Interviewer: The target is a DUF2750 domain-containing protein from Chitinophaga: MVNQNYKINQKEIDSLINSSPETRFEYAVKRIADWEKVWTIVDDAGNIGMLTDEAKNVIFPLWPFEEFAKLCCKDEFQRFKPLAIELSEFLENYLPDYEKKGYKFSVLPLPTGKGEIMEISMFKVALDSELDRIE

The starting nanobody, numbered sequentially like the target, is: QWQLVESGGGLVQAGGSLRLSCTASGFDFSGNYMAWYRQTAGNEREWVAFILSSGTTYYAKSVKGRFTISRDNAKNTVYLQMNSLKPEDTAVYYCATRRWIGGGGPSQIYWGQGTPVTVSS

Modelled complex:
């Protein structure tokens, strides 16, 4: 039987939950390039669920699939819900604004960890490389 | 305690080449990505290249095609081969990495002491 659902399945989810932040980074970049969507979380007022670190950096969380973002909508983020952003809009509108503000990305954070925290330009280069590869 | 020690910097004429090395100790080198940053006077450090534990490499636009990052896991060493150097490449070069402790552990960038590179015109 051919698997017609190209959404992630539970085995894939379980595998990523137990993987290193670097493995999650590589996975996320590939899936975002394939599906051309970036997921984040947003509250009722439209505010993005930004994270902060010890140095008070503002960190934008992003996921390749809704299912991962949902896992993080609990405790202090229980009023938040997943938001899909089309990749073109993300690259054209979100990235330039966030770079100007000095924000960082957290790539595929999970309830057990923050995920890979990267400068936006590092994430952009990795994503562009994957987009070029799959053309 | 994690240590990163850069070497190989110096003075070189434009169009020349240098090879930087960074030797790591105190952690599982083969399981961590490694990066090179550079810093000019009065500016923040900026990344120039990084290499994942898988061996996949990425470069900043300003150095792509001229610089090559590589790693030797047996020697716990990351390299930056810098070719076709320009005066704009003059900077102090740092190697860096992040430590991850399980899924929930703290994340911190570790820096070397830096190795100065001067490219004269």
């Amino acid at each position: 039987m051919v698997n017609q659902n190209y959404k992630i399945n539970q085995k894939e989810i379980d595998s990523l939950i137990n993987s290193s932040p670097e493995t999650r980074f590589e996975y996320a970049v590939k899936r975002i390039a394939d599906w051309e969507k970036v997921w984040t979380i947003v509250d009722d007022a439209g505010n993005i669920g930004m994270l902060t670190d010890e140095a008070k950096n503002v960190i934008f969380p992003l996921w390749p699939f809704e299912e991962f973002a949902k896992l993080c909508c609990k405790d202090e983020f229980q009023r938040f819900k997943p938001l899909a952003i089309e990749l073109s809009e993300f690259l054209e509108n979100y990235l330039p604004d966030y770079e100007k503000k000095g924000y960082k990305f957290s790539v595929l954070p999970l309830p057990t960890g923050k995920g890979e925290i990267m400068e936006i330009s590092m994430f952009k280069v990795a994503l562009d490389s994957e987009l070029d590869r799959i053309e | 305690q994690w240590q990163l020690v850069e070497s190989g910097g110096g003075l070189v004429q434009a169009g020349g080449s240098l090879r930087l090395s960074c030797t790591a100790s105190g952690f599982d080198f083969s399981g961590n990505y490694m990066a090179w940053y550079r810093q000019t006077a009065g500016n923040e450090r900026e990344w120039v290249a990084f290499i994942l534990s898988s061996g996949t490499t990425y470069y900043a636009k300003s150095v792509k095609g001229r610089f090559t990052i590589s790693r030797d896991n047996a020697k716990n060493t990351v390299y930056l081969q810098m070719n076709s150097l320009k005066p704009e490449d003059t900077a102090v070069y740092y190697c860096a990495t992040r430590r991850w402790i399980g899924g929930g552990g703290p994340s911190q960038i570790y820096w070397g002491q830096g190795t100065p590179v001067t490219v004269s015109s």

Designer: All structures and outcomes here are computed predictions, and real binding may differ.

Interviewer: What does L52W+R98F do to the nanobody?

Designer: L52 in CDR2 rests against target E22 and E26, while R98 in CDR3 touches target I117 and hydrogen-bonds to its backbone. The variant is predicted to bind worse than the start and cannot be placed reliably. Either aromatic ring might fit badly, but their effects cannot be separated.

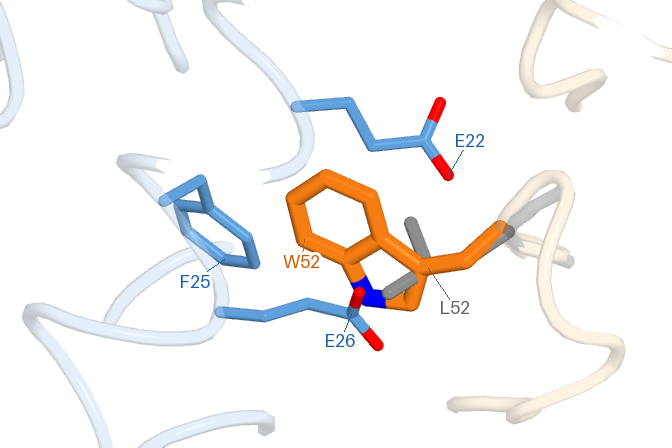
L52W is overlaid on the earlier pose near target E22, F25 and E26, with the old side chain gray, the new orange and the target blue. These views use one predicted model apiece and draw its polar contacts as dashes; the text counts only contacts that most of the models share.

Interviewer: And S53K?

Designer: S53 in CDR2 hydrogen-bonds to target E22 through both backbone and side chain. Lysine scores below the start, with no dependable pose. Although its charge complements glutamate, it may be too long for this spot.

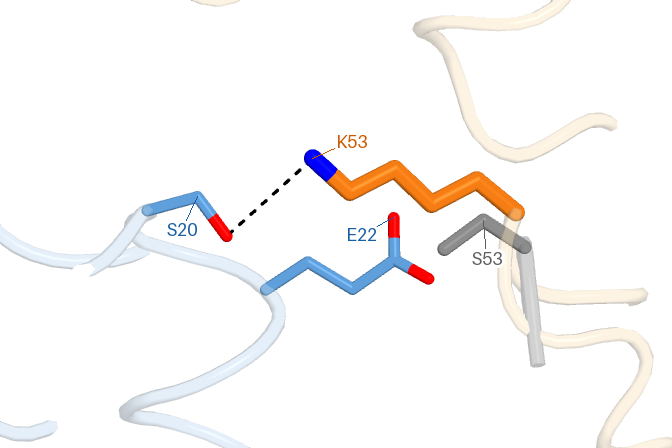
S53K is shown with target S20 and E22.

Interviewer: What about S53G+W100Y?

Designer: Besides that serine, this replaces W100 in CDR3, which lies against target P21, G115 and E116 and hydrogen-bonds to E116. The modelled interface improves greatly, making this the incumbent, the design that subsequent mutations build on.

G53 keeps the backbone bond to target E22, while Y100 bonds to target E116 and the I117 backbone. Binder Y37 and S54 gain hydrogen bonds to target E119 and E22 respectively, though binder R98 now sits near the similarly charged target K104. A more flexible turn and a smaller ring may seat the loops better, but neither mutation can take sole credit.

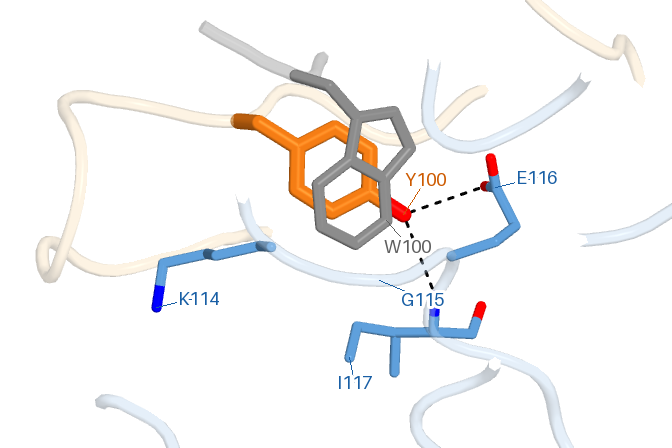
W100Y is shown with the old binder overlaid on the new pose, near target K114, G115, E116 and I117.

Interviewer: How does S107A fare?

Designer: S107 in CDR3 only grazes target I117. Alanine gives a far poorer predicted binder than the incumbent, with no trustworthy placement. So faint a contact does not explain the loss.

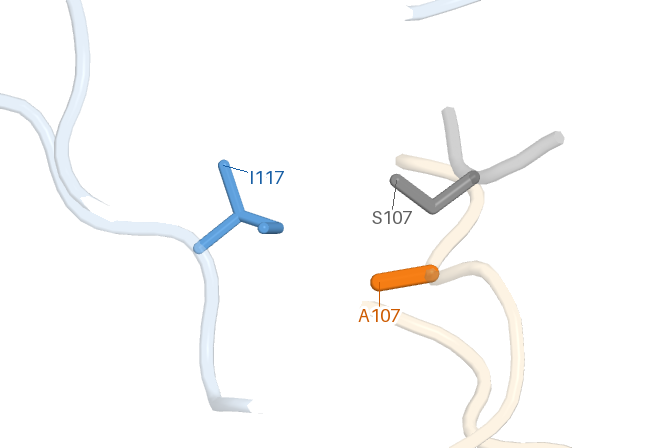
S107A is overlaid on the earlier pose beside target I117.

Interviewer: What happens with R98E?

Designer: R98 still contacts target I117 and bonds to its backbone, close to target K104. Reversing the charge is expected to reduce affinity sharply, and the pose becomes uncertain. Charge pairing with that lysine is apparently not what governs this position.

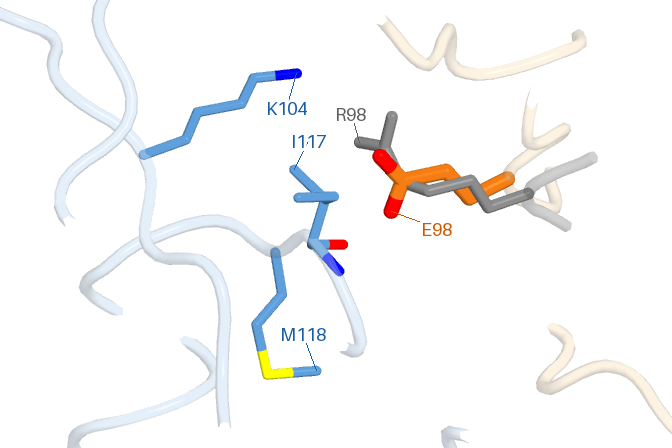
R98E is shown with target K104, I117 and M118.

Interviewer: And the neutral R98Q?

Designer: Replacing the same arginine beside target I117, it scores below the incumbent. Glutamine still touches I117, but both the backbone bond and the repulsion disappear. It seems to give up a bond without enough in return.

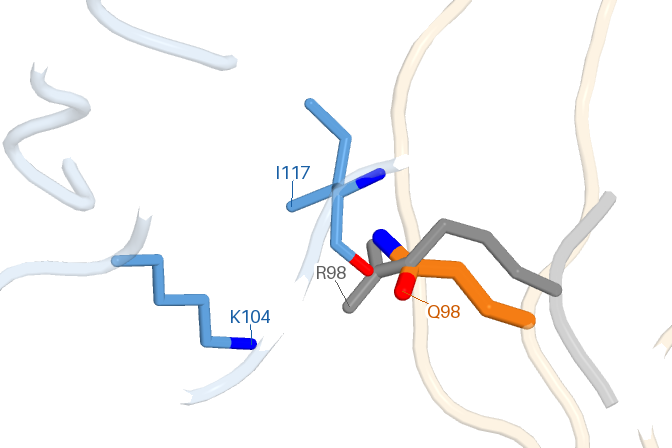
R98Q is shown with target K104 and I117.

Interviewer: What does Y58D do?

Designer: Y58 in CDR2 lies along a target helix, against V125, A126 and S129. The modelled interface deteriorates severely, leaving no reliable pose. A short, charged side chain probably suits this largely nonpolar patch poorly.

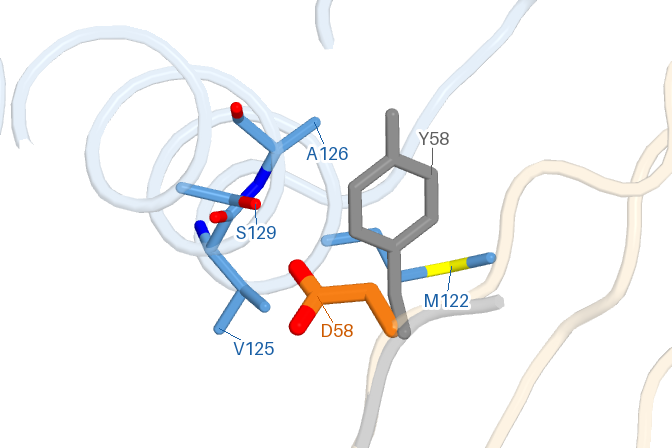
Y58D is overlaid on the earlier pose near target M122, V125, A126 and S129.

Interviewer: What about Y58M?

Designer: This swaps the ring on that helix for a flexible, nonpolar chain. It is predicted to bind far worse, and its placement is unresolved. Hydrophobicity alone appears insufficient.

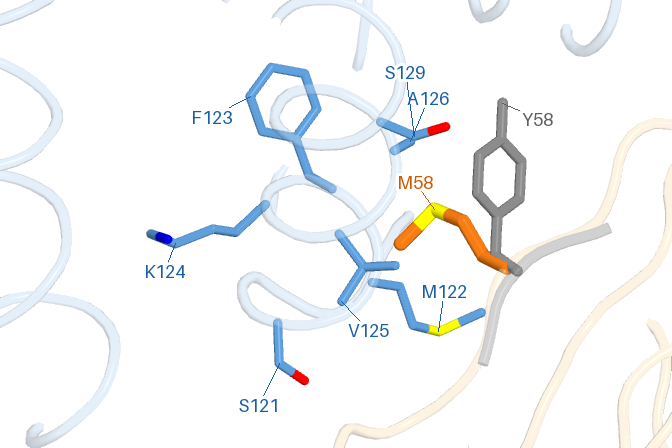
Y58M is overlaid on the earlier pose near target residues including V125, A126 and S129.

Interviewer: How does S54Y+Q108K compare?

Designer: S54 in CDR2 hydrogen-bonds to target E26 and, through its backbone, to E22. Q108 in CDR3 has no steady partner. The pair is expected to reduce affinity. Y54 merely brushes both glutamates, and K108 finds no lasting contact. The lost bonds are a plausible cause, though the lysine may contribute.

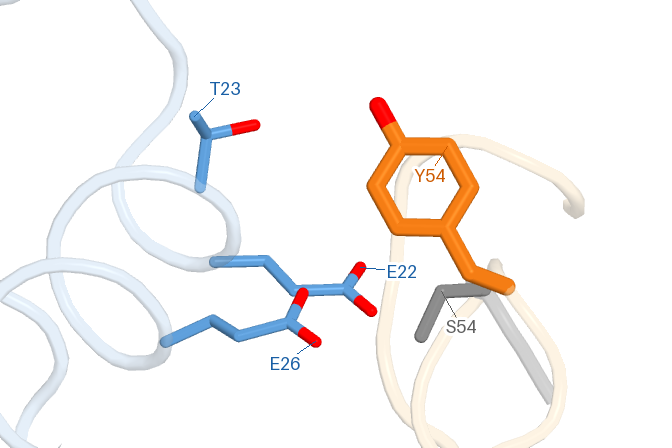
S54Y is shown with target E22, T23 and E26.

Interviewer: And Y58T?

Designer: Threonine replaces the ring covering target V125, A126 and S129. The variant scores far below the incumbent and has no convincing pose. Taken with aspartate and methionine, this suggests the helix needs tyrosine's broad, flat surface.

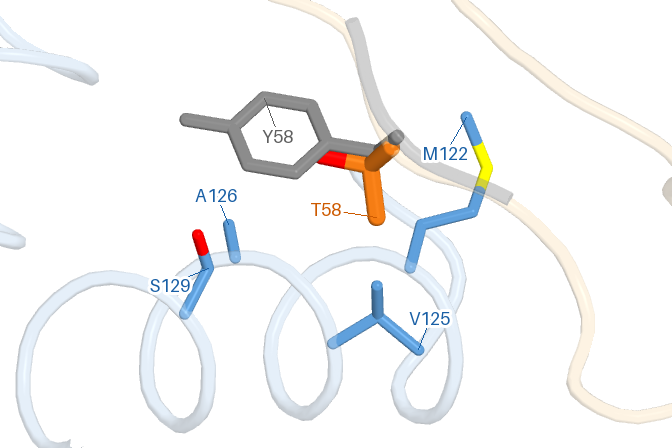
Y58T is overlaid on the earlier pose near target M122, V125, A126 and S129.

Interviewer: What comes of S107D?

Designer: Exchanging the serine that skims target I117 gives a poorer predicted binder. D107 does form a salt bridge with target K114, so the contacts leave the result unexplained. Perhaps stripping water from the charges costs more than pairing them repays.

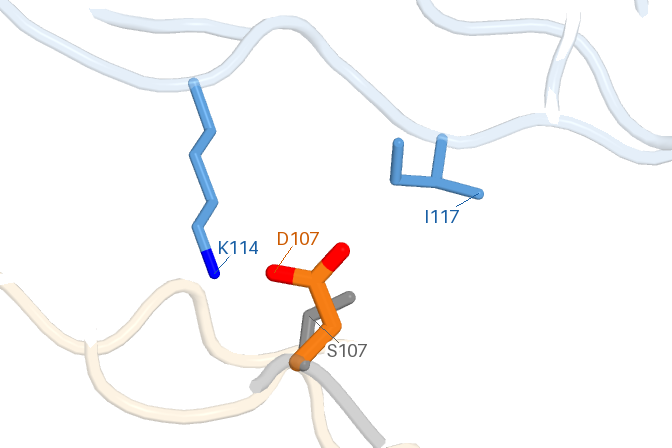
S107D is shown with target K114 and I117.

Interviewer: What about R98P?

Designer: This removes the arginine bonded to target I117 and close to target K104. The variant is predicted to bind better and becomes the incumbent.

P98 itself only brushes target E116 and I117, but its surroundings rearrange. Binder Y33 takes over from Y100 in bonding to the target I117 backbone, and the backbones of binder I101 and G103 bond to target K114. Binder P106 loses contact with target E54. Proline restricts the backbone, so it may shape CDR3 in a way glutamine and glutamate cannot.

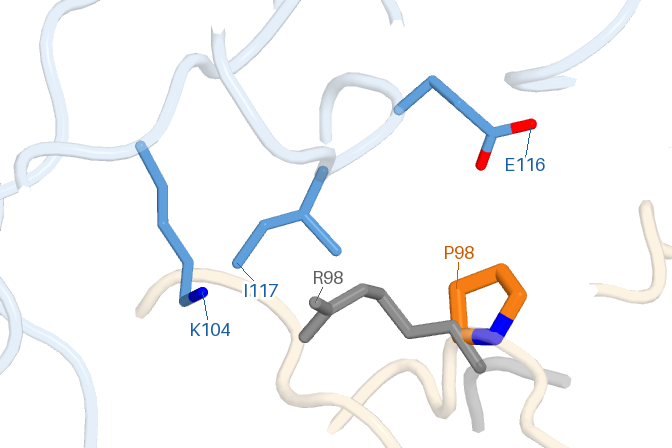
R98P is shown with target K104, E116 and I117.

Interviewer: How does G53S+I101N fare?

Designer: G53 and I101 bond through their backbones to target E22 and K114 respectively. Predicted binding is about unchanged, so the incumbent stays. S53 adds a side-chain bond to target E22 as binder S54 loses its backbone bond there, and N101 only skims target E54 and K114. Gains and losses may cancel.

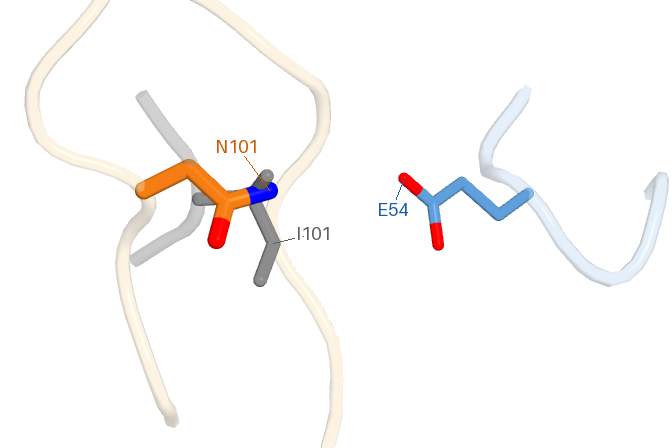
I101N is shown with target E54.

Interviewer: What does S107A do on this incumbent?

Designer: S107 now rests against target I117. The mutation is expected to enhance affinity greatly and is carried forward. A107 nestles against target K114 and I117, while binder Q108 and I109 gain contacts with target D53 and I117 respectively. Binder I101 loses its bond to target K114.

Only R98P separates this variant from the earlier S107A variant, which scored so poorly. Proline probably positions the loop where a small nonpolar side chain fits.

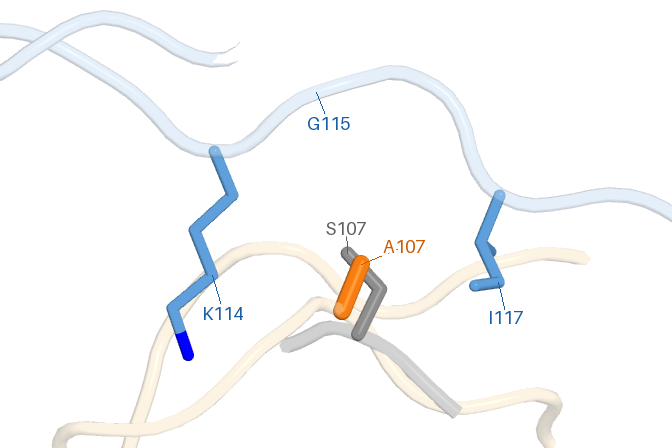
S107A is shown with target K114, G115 and I117.

Interviewer: And Q108R?

Designer: Q108 now lies against target D53 and E54. The modelled interface deteriorates sharply. R108 forms a salt bridge with target E54, and binder Y58 and Y100 gain contacts. However, binder G102 and G103 lose their backbone bonds to target K114, and binder P106 leaves target L51. Accommodating arginine seems to pull the loop out of place.

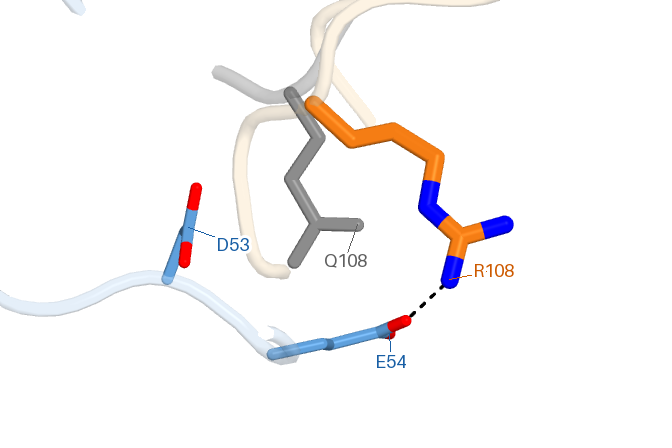
Q108R is shown with target D53 and E54.

Interviewer: Which design is best overall?

Designer: S53G+R98P+W100Y+S107A, which has a confidently modelled interface and is predicted to bind far better than the start: QWQLVESGGGLVQAGGSLRLSCTASGFDFSGNYMAWYRQTAGNEREWVAFILGSGTTYYAKSVKGRFTISRDNAKNTVYLQMNSLKPEDTAVYYCATPRYIGGGGPAQIYWGQGTPVTVSS

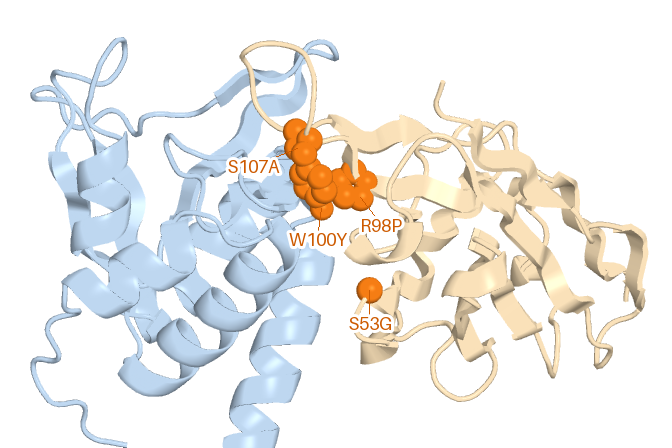
The final complex shows the target in pale blue and the binder in pale orange, with side chains that differ from the start as orange spheres.

Interviewer: What does this target want from a binder?

Designer: The predictions favor aromatic side chains over the target helix spanning S121 to A126, supplied by binder Y33, W47, F50 and Y58, with Y37 bonding to target E119 nearby. Of these, only Y58 is varied here, and it tolerates none of its replacements. Near target E22 and E26, they favor leucine at binder position 52 and small residues at 53 and 54, whose backbones bond to E22.

In CDR3, they favor proline at 98 together with alanine at 107, and Y100 bonded to target E116. The glycine-rich backbone holds target K114, while binder P106 covers target L51 and I59, binder Q108 meets target D53 and E54, and binder A107 and I109 cover target I117.

They disfavor bulky replacements in the CDR2 turn, losing the ring at 58, and adding charges merely because an opposite charge lies nearby. On this surface, loop fit appears to matter more than an extra salt bridge.